User: The target is a YkgJ family cysteine cluster protein from a Candidatus Pacearchaeota archaeon.

Target sequence: MVKKTCKGCGAKCCRYIATEIDKPESKKDYQDIVWYLLHENVWIFIEEGKWYIQFNTDCKKLDENSKCSIYEKRPKICRDLDIESCERYGDGEAYDFLFKEPEEFIDYLKKKGKDTENLEIK

Starting nanobody, numbered sequentially: QVQLVESGGGLVQPRGSLRLSCAASGFTSGIQLMSWYRQAPGKEREMVSTIMIPRGYTNYSDSVKGRFTISRDNAKNTVYLHMNSLKPEDTAVYYCNAYSLTSNPWGQGTQVTVSS

A model of the two together, with the target as the first chain:
């Protein structure tokens, strides 16, 4: 069996979007995080005290060779980042905490001493 | 309001090093990219380095790759440009730029001069 290497996965910044969200503090906020995490390809992560939502989704204009099919007409954000040539994380590190499933977030809250009764999934 | 303030510029000898800082203030929710650009007299402003704030993916122009490193400190809402092996052609005003869904402000710039 040949293992697939991550080094062959070009255009990494074309395969997700993420944005900062407010730190969850209320029971409603915790329920909203659980709701997000019930969706496929949705992650929540913490990085240096800031909370983010991440959607793992390929850009519609990414071709089978991991090249942008609208390169000359890219939106400004793509032009500013040169997404096809993104390398790796800088010193920004891996996640401090990463939640891919509701239970991971619920476990995090339990370790923080939060009441999670209304969050349990059957 | 998002406000960008650069600092750390100055006069340096060739092969020297500098660290530029860009501090964002106000509400910075939703910043997607922070970038360093530079403009030498009589030239167009050009991209130097960019960092995608969520997850920290970076890019560099070919002219600075291997010599400059962009990094961020999210707790301080600050990005840095660590410039090593400086050359006279790196002389320029360096500008910070931030891209958010609602705004795309520029800083006022900081002068970097590498003596010839």
């Amino acid at each position: 069996m040949v293992k697939k290497t991550c080094k062959g996965c070009g255009a990494k910044c074309c395969r997700y979007i993420a944005t900062e969200i407010d730190k969850p503090e209320s029971k409603k906020d915790y329920q909203d995080i659980v709701w997000y995490l019930l969706h496929e390809n949705v992650w929540i992560f913490i990085e240096e005290g800031k909370w983010y939502i991440q959607f793992n989704t390929d850009c519609k204009k990414l071709d089978e060779n991991s090249k942008c099919s609208i390169y000359e007409k890219r939106p400004k954000i793509c032009r500013d980042l040169d997404i096809e040539s993104c390398e790796r994380y800088g010193d920004g590190e891996a996640y401090d905490f990463l939640f891919k499933e509701p239970e991971e977030f619920i476990d995090y809250l339990k370790k923080k001493g939060k009441d999670t009764e209304n969050l349990e999934i059957k | 309001q998002v406000q960008l303030v650069e600092s750390g510029g100055g006069l340096v000898q060739p092969r020297g090093s500098l660290r530029l800082s860009c501090a964002a203030s106000g509400f910075t929710s939703g910043i997607q990219l922070m970038s360093w650009y530079r403009q030498a007299p009589g030239k167009e402003r050009e991209m130097v380095s960019t960092i995608m704030i969520p997850r920290g993916y970076t890019n560099y122009s070919d002219s600075v790759k291997g010599r400059f490193t962009i990094s961020r400190d999210n707790a301080k809402n600050t990005v840095y440009l660590h410039m090593n092996s400086l050359k006279p052609e790196d002389t320029a005003v360096y500008y910070c730029n931030a891209y958010s869904l609602t705004s795309n402000p520029w800083g006022q710039g900081t002068q970097v001069t590498v003596s010839s």

Reply: Every structure and binding outcome here is computed, not measured.

User: The first candidate changes the binder's glycine 56 to histidine, in CDR2. The glycine only grazes the target's Arg88, Tyr89 and Gly90. Is that beneficial, detrimental or neutral?

Reply: Neutral, by prediction, so the starting design remains the template. The histidine makes only glancing contacts, and the binder's Met52 and Tyr57 stop packing on the target's Tyr16.

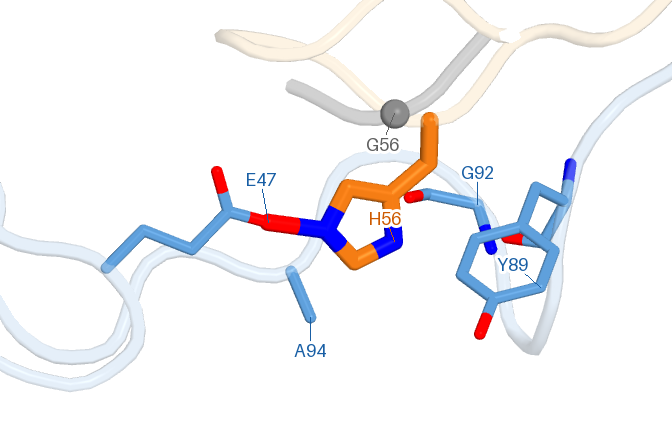
Glycine 56 to histidine near the target's Glu47 and Tyr89, with the old side chain gray, the new one orange and target residues blue. Each close-up shows one of several predicted models, with close polar atoms joined by dashes; the text goes by what most predictions agree on, which may be fewer bonds.

User: In CDR1, Leu33 packs against the target's Ile77, Asp80 and Leu81. Should I prioritize leucine 33 to alanine?

Reply: Yes, predicted binding rises, and this becomes the template. Alanine touches only Ile77, but the binder's Tyr37, Met47 and Thr50 now pack on Asp80, although its Asn59 loses a hydrogen bond. The smaller side chain probably lets the target's helix settle closer.

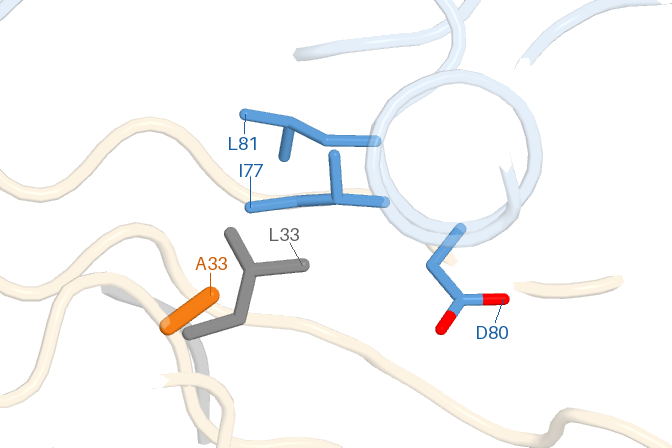
Leucine 33 to alanine, with the target's Ile77, Asp80 and Leu81.

User: Pro54 in CDR2 rests on the target's Ala18 and Tyr52, and its backbone hydrogen-bonds to Tyr16. Is proline 54 to valine an upgrade?

Reply: No, it's a predicted downgrade. Valine adds contact with the target's Phe45, but the Tyr16 bond goes, as do the binder's links from Arg55 to target Glu47 and from Arg72 to target Glu48. Proline's rigid ring may hold the loop in shape.

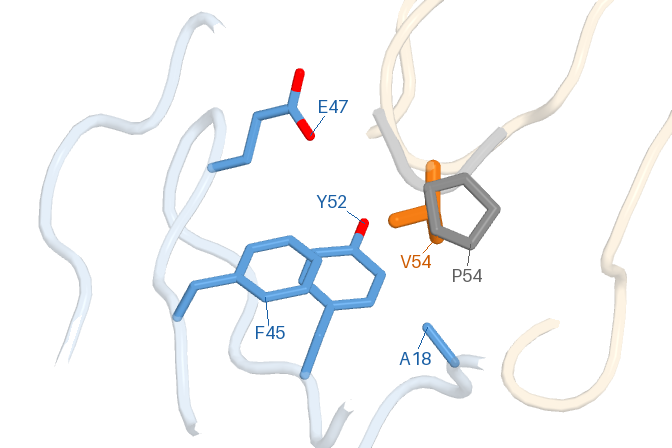
Proline 54 to valine, with the target's Ala18, Phe45 and Tyr52.

User: Thr50 in CDR2 packs on the target's Asp80 and Leu81 and hydrogen-bonds to the Asp80 backbone. Which way does threonine 50 to isoleucine shift affinity?

Reply: Downward, in the prediction. Isoleucine keeps both packing contacts but has no hydroxyl for the hydrogen bond. The spot seems to suit a small polar side chain.

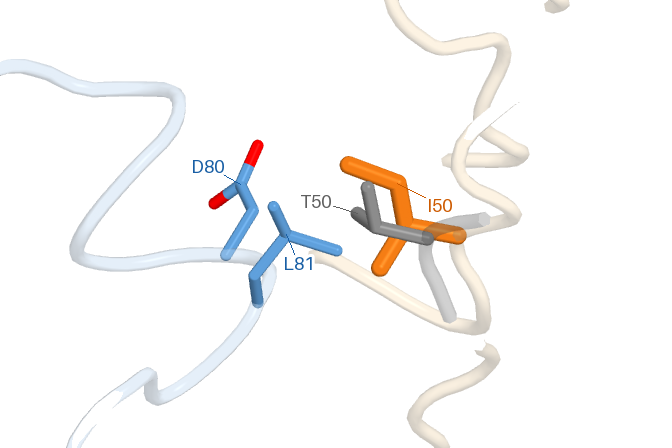
Threonine 50 to isoleucine, with the target's Asp80 and Leu81.

User: Would threonine 50 to tyrosine, at that same spot against the target's Asp80 and Leu81, hurt the binder's grip?

Reply: Yes, it is expected to weaken binding. Tyrosine reaches the target's Leu81 and Cys86 but leaves Asp80, and the binder's Tyr37 and Met52 lose packing too. The ring probably crowds its neighbors and puts the hydroxyl too far out to replace threonine's.

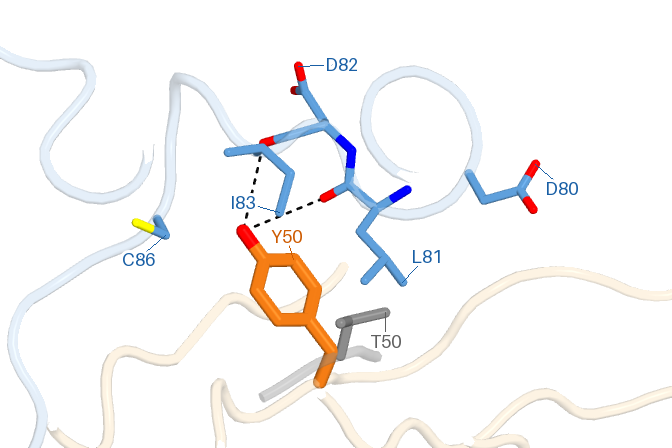
Threonine 50 to tyrosine, with the target's Asp80, Leu81 and Cys86.

User: Ser35 in CDR1 just brushes the target's Asp80. How would you label serine 35 to asparagine?

Reply: Strongly detrimental, as predicted. No reliable binding arrangement emerges, so there are no new contacts to read. There may be little room for a larger side chain beside Asp80.

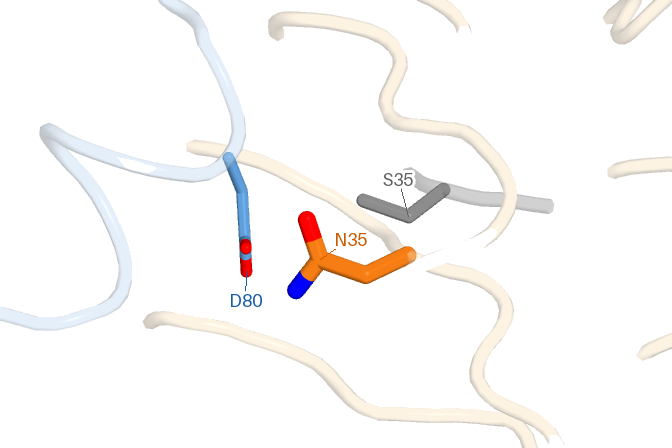
Serine 35 to asparagine, with the target's Asp80.

User: In the template carrying Ala33, Gly56 forms a backbone-to-backbone hydrogen bond with the target's Tyr89. Should I prioritize glycine 56 to histidine here?

Reply: Yes, modelled binding rises, and His56 joins Ala33 in the template. The contacts don't explain it: histidine only skims the target's Glu47 and Arg88, and the Tyr89 bond disappears. Since this substitution was neutral earlier, its value appears to depend on the surrounding design.

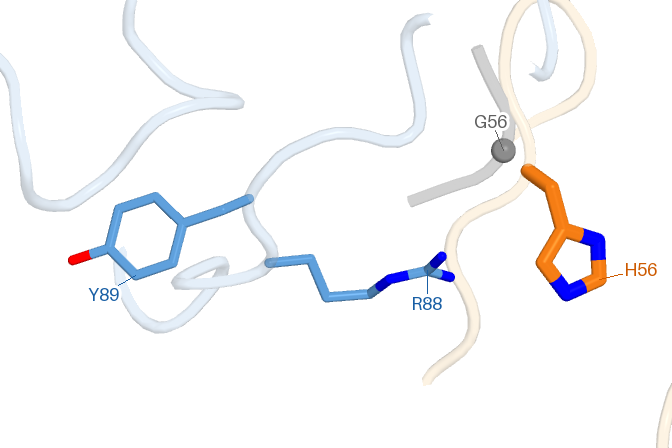
Glycine 56 to histidine, with the target's Arg88 and Tyr89.

User: Ser35 still touches the target's Asp80 only lightly. Is serine 35 to glycine an upgrade?

Reply: No, the prediction is a downgrade. Glycine makes no consistent target contact. With both a larger and a smaller residue faring worse, serine may be the right size to support the binder's surface here.

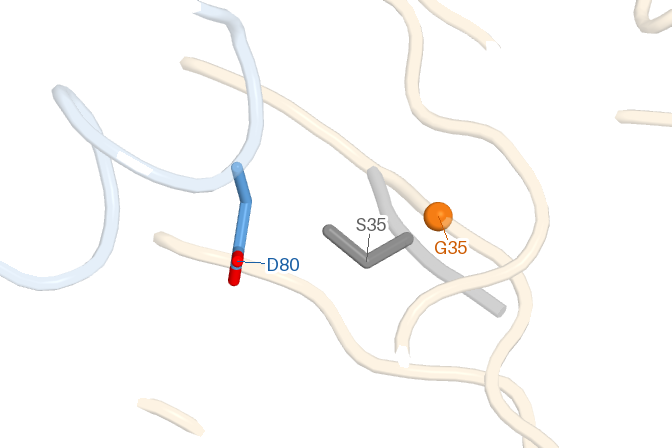
Serine 35 to glycine, with the target's Asp80.

User: Thr50 keeps its packing on the target's Asp80 and Leu81 and its bond to the Asp80 backbone. Where does threonine 50 to lysine take affinity?

Reply: Sharply downward, by prediction, with no credible complex. A positive charge near an aspartate looks attractive, but lysine is probably too long for a site that also disfavors isoleucine and tyrosine.

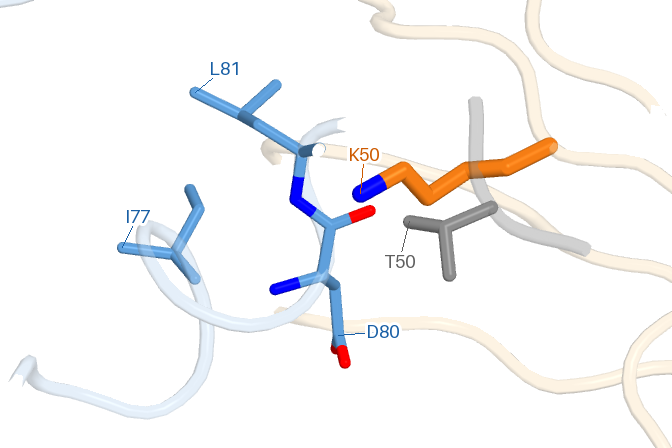
Threonine 50 to lysine, with the target's Ile77, Asp80 and Leu81.

User: With His56 in place, Pro54 packs on the target's Ala18 and Tyr52. Would proline 54 to valine hurt binding now?

Reply: Yes, predicted binding weakens again. Valine adds the target's Phe45 with no contact lost elsewhere, so the contacts don't account for the drop. A need for proline's backbone constraint would fit both results.

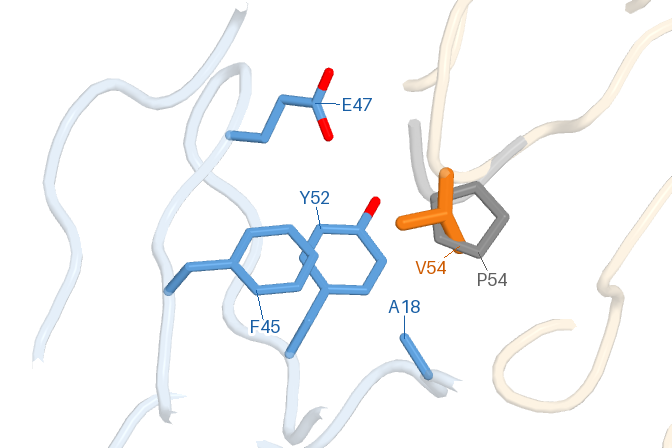
Proline 54 to valine, with the target's Ala18, Phe45 and Tyr52.

User: Leu101 in CDR3 makes only faint contact with the target's Thr19. Is leucine 101 to histidine beneficial, detrimental or neutral?

Reply: It is predicted to be detrimental. Histidine hydrogen-bonds to Thr19, and the binder's His56 gains a bond to target Glu47, but its Tyr57 lets go of target Leu81 and Asp82. A polar residue here may shift how the whole binder sits.

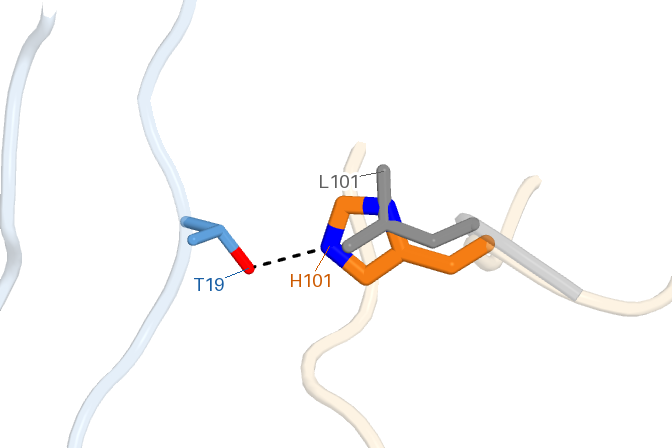
Leucine 101 to histidine, with the target's Thr19.

User: Should I prioritize proline 54 to tyrosine, where the proline lies against the target's Ala18 and Tyr52?

Reply: No, computed binding falls. Tyrosine adds the target's Tyr16 and Phe45, but the binder's Ala33 leaves target Ile77 and its Arg72 loses a salt bridge to target Glu47. The extra packing apparently cannot make up for replacing the compact, rigid proline.

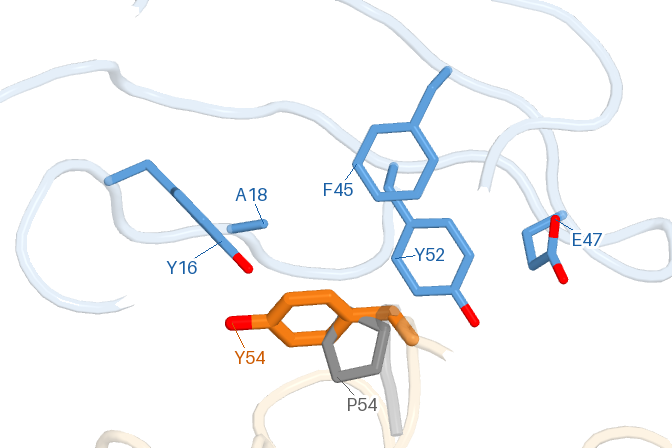
Proline 54 to tyrosine, with the target's Tyr16, Ala18, Phe45 and Tyr52.

User: Is proline 54 to leucine, facing the same target Ala18 and Tyr52, an upgrade?

Reply: No, it's a large predicted downgrade, with no dependable docked structure. Hydrophobicity alone seems insufficient here, though why leucine fares worse than valine or tyrosine is unclear.

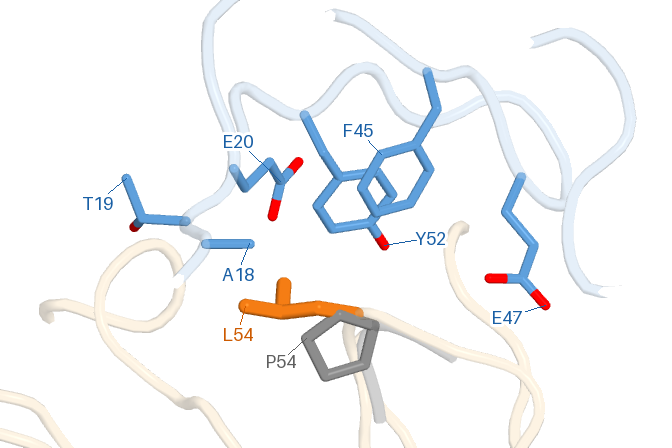
Proline 54 to leucine, with the target's Ala18, Phe45 and Tyr52.

User: Tyr57 in CDR2 packs on the target's Leu81, Cys86 and Arg88 and hydrogen-bonds to the Asp82 backbone. Which direction does tyrosine 57 to valine move affinity?

Reply: Downward, as modelled. Valine trades all those contacts for the target's Cys13, and the binder's Met47 comes off target Asp80. Valine is probably too short to cover the patch that the ring spans.

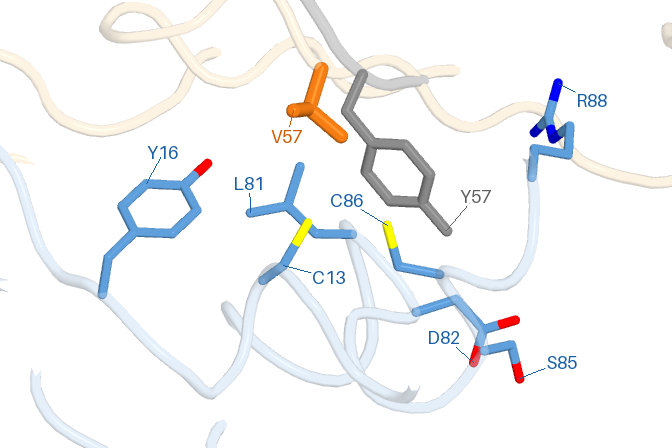
Tyrosine 57 to valine, with the target's Cys13, Leu81, Asp82, Cys86 and Arg88.

User: Would leucine 101 to glutamate hurt the grip, given that the leucine only grazes the target's Thr19?

Reply: Yes, predicted binding weakens greatly. Glutamate also just grazes Thr19, while the binder's Ala33 and Tyr57 lose packing on target Ile77 and Cys86, respectively. As with histidine, polarity here may unsettle the fit, and a negative charge may be especially unwelcome on this rather acidic target face.

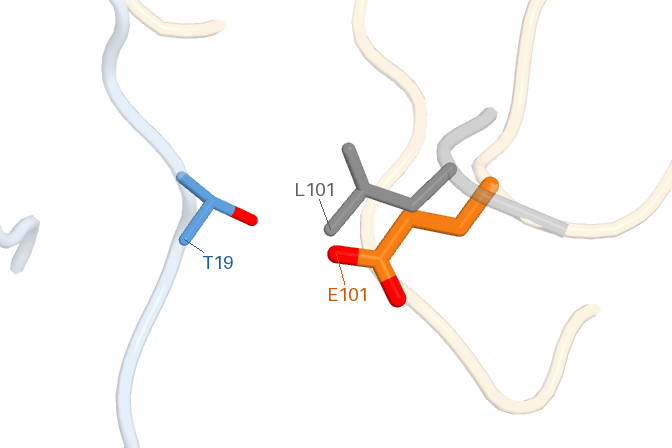
Leucine 101 to glutamate, with the target's Thr19.

User: Met52 in CDR2 packs on the target's Cys13 and Leu81. What label does methionine 52 to lysine get?

Reply: Beneficial, by prediction, so Lys52 enters the template. Lysine keeps Leu81 and both packs on and hydrogen-bonds to the target's Tyr16. The binder's Arg55 and His56 gain backbone bonds to target Glu47, while its Tyr57 loses the bond to target Asp82. Lysine likely preserves methionine's slender packing and adds a useful polar tip.

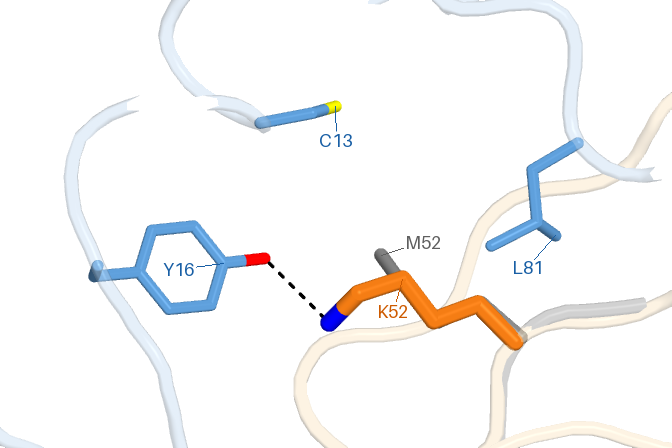
Methionine 52 to lysine, with the target's Cys13, Tyr16 and Leu81.

User: Tyr57 now packs on the target's Cys13, Leu81 and Cys86. Should I prioritize tyrosine 57 to phenylalanine?

Reply: There's no particular reason to, as predicted binding is about the same, and the template keeps tyrosine. Phenylalanine packs on the target's Leu81, Cys86 and Arg88, while the binder's Lys52 picks up Cys13. Alongside the valine result, this suggests the ring matters more than the hydroxyl.

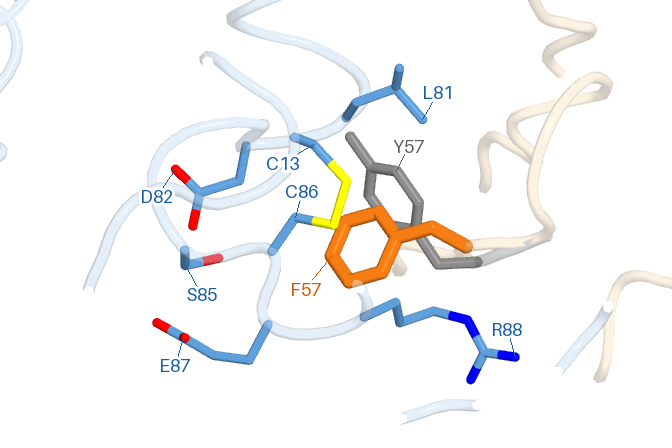
Tyrosine 57 to phenylalanine, with the target's Cys13, Leu81, Cys86 and Arg88.

User: Lys52 hydrogen-bonds to the target's Tyr16 and packs on Tyr16 and Leu81. Is lysine 52 to phenylalanine an upgrade?

Reply: No, it's a steep predicted downgrade, and no trustworthy binding mode appears. Phenylalanine cannot form that bond, but methionine lacked it too, so the broad, stiff ring is the likelier problem.

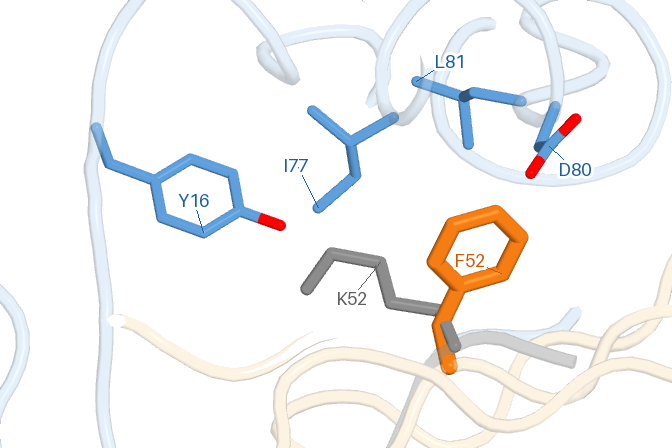
Lysine 52 to phenylalanine, with the target's Tyr16 and Leu81.

User: Which design is best overall?

Reply: The one combining leucine 33 to alanine, glycine 56 to histidine and methionine 52 to lysine. It is predicted to bind far better than the start, with moderate confidence in the modelled interface.

Final sequence: QVQLVESGGGLVQPRGSLRLSCAASGFTSGIQAMSWYRQAPGKEREMVSTIKIPRHYTNYSDSVKGRFTISRDNAKNTVYLHMNSLKPEDTAVYYCNAYSLTSNPWGQGTQVTVSS

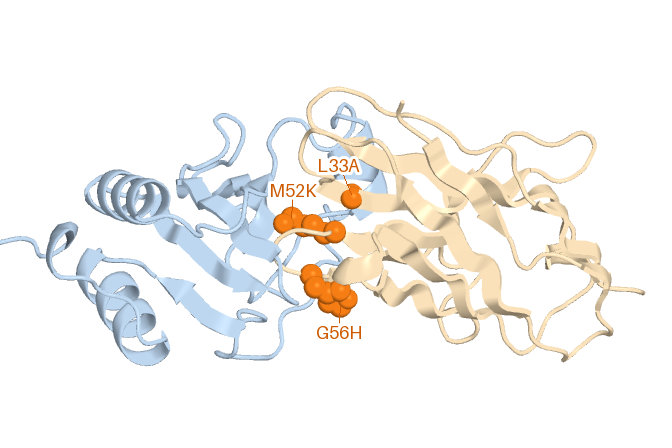
The whole final complex, with the target pale blue, the binder pale orange and the side chains that differ from the start as orange spheres.

User: What does this target want from a binder?

Reply: The predictions favor a close fit against the target's helix from Lys76 to Leu81, with small side chains facing it: alanine at binder position 33, serine at 35 and threonine at 50. In CDR2 they favor a slender, polar-tipped lysine at 52 reaching the target's Tyr16, proline at 54 against its Ala18 and Tyr52, and an aromatic ring at 57 over its Leu81 and Cys86. Histidine at 56 helps once Ala33 is present, and leucine is preferred at 101 despite its slight contact.

The binder's Tyr37 and Tyr99 also hydrogen-bond to target Asp80, and its Arg55 and Arg72 form salt bridges with target glutamates, though no candidate tests these positions.

The predictions argue against extra bulk at 35 or 50, glycine at 35, a ring at 52, replacing Pro54, shortening 57, and polar or especially acidic residues at 101. Added contacts at one position often fail to improve the predicted fit of the whole.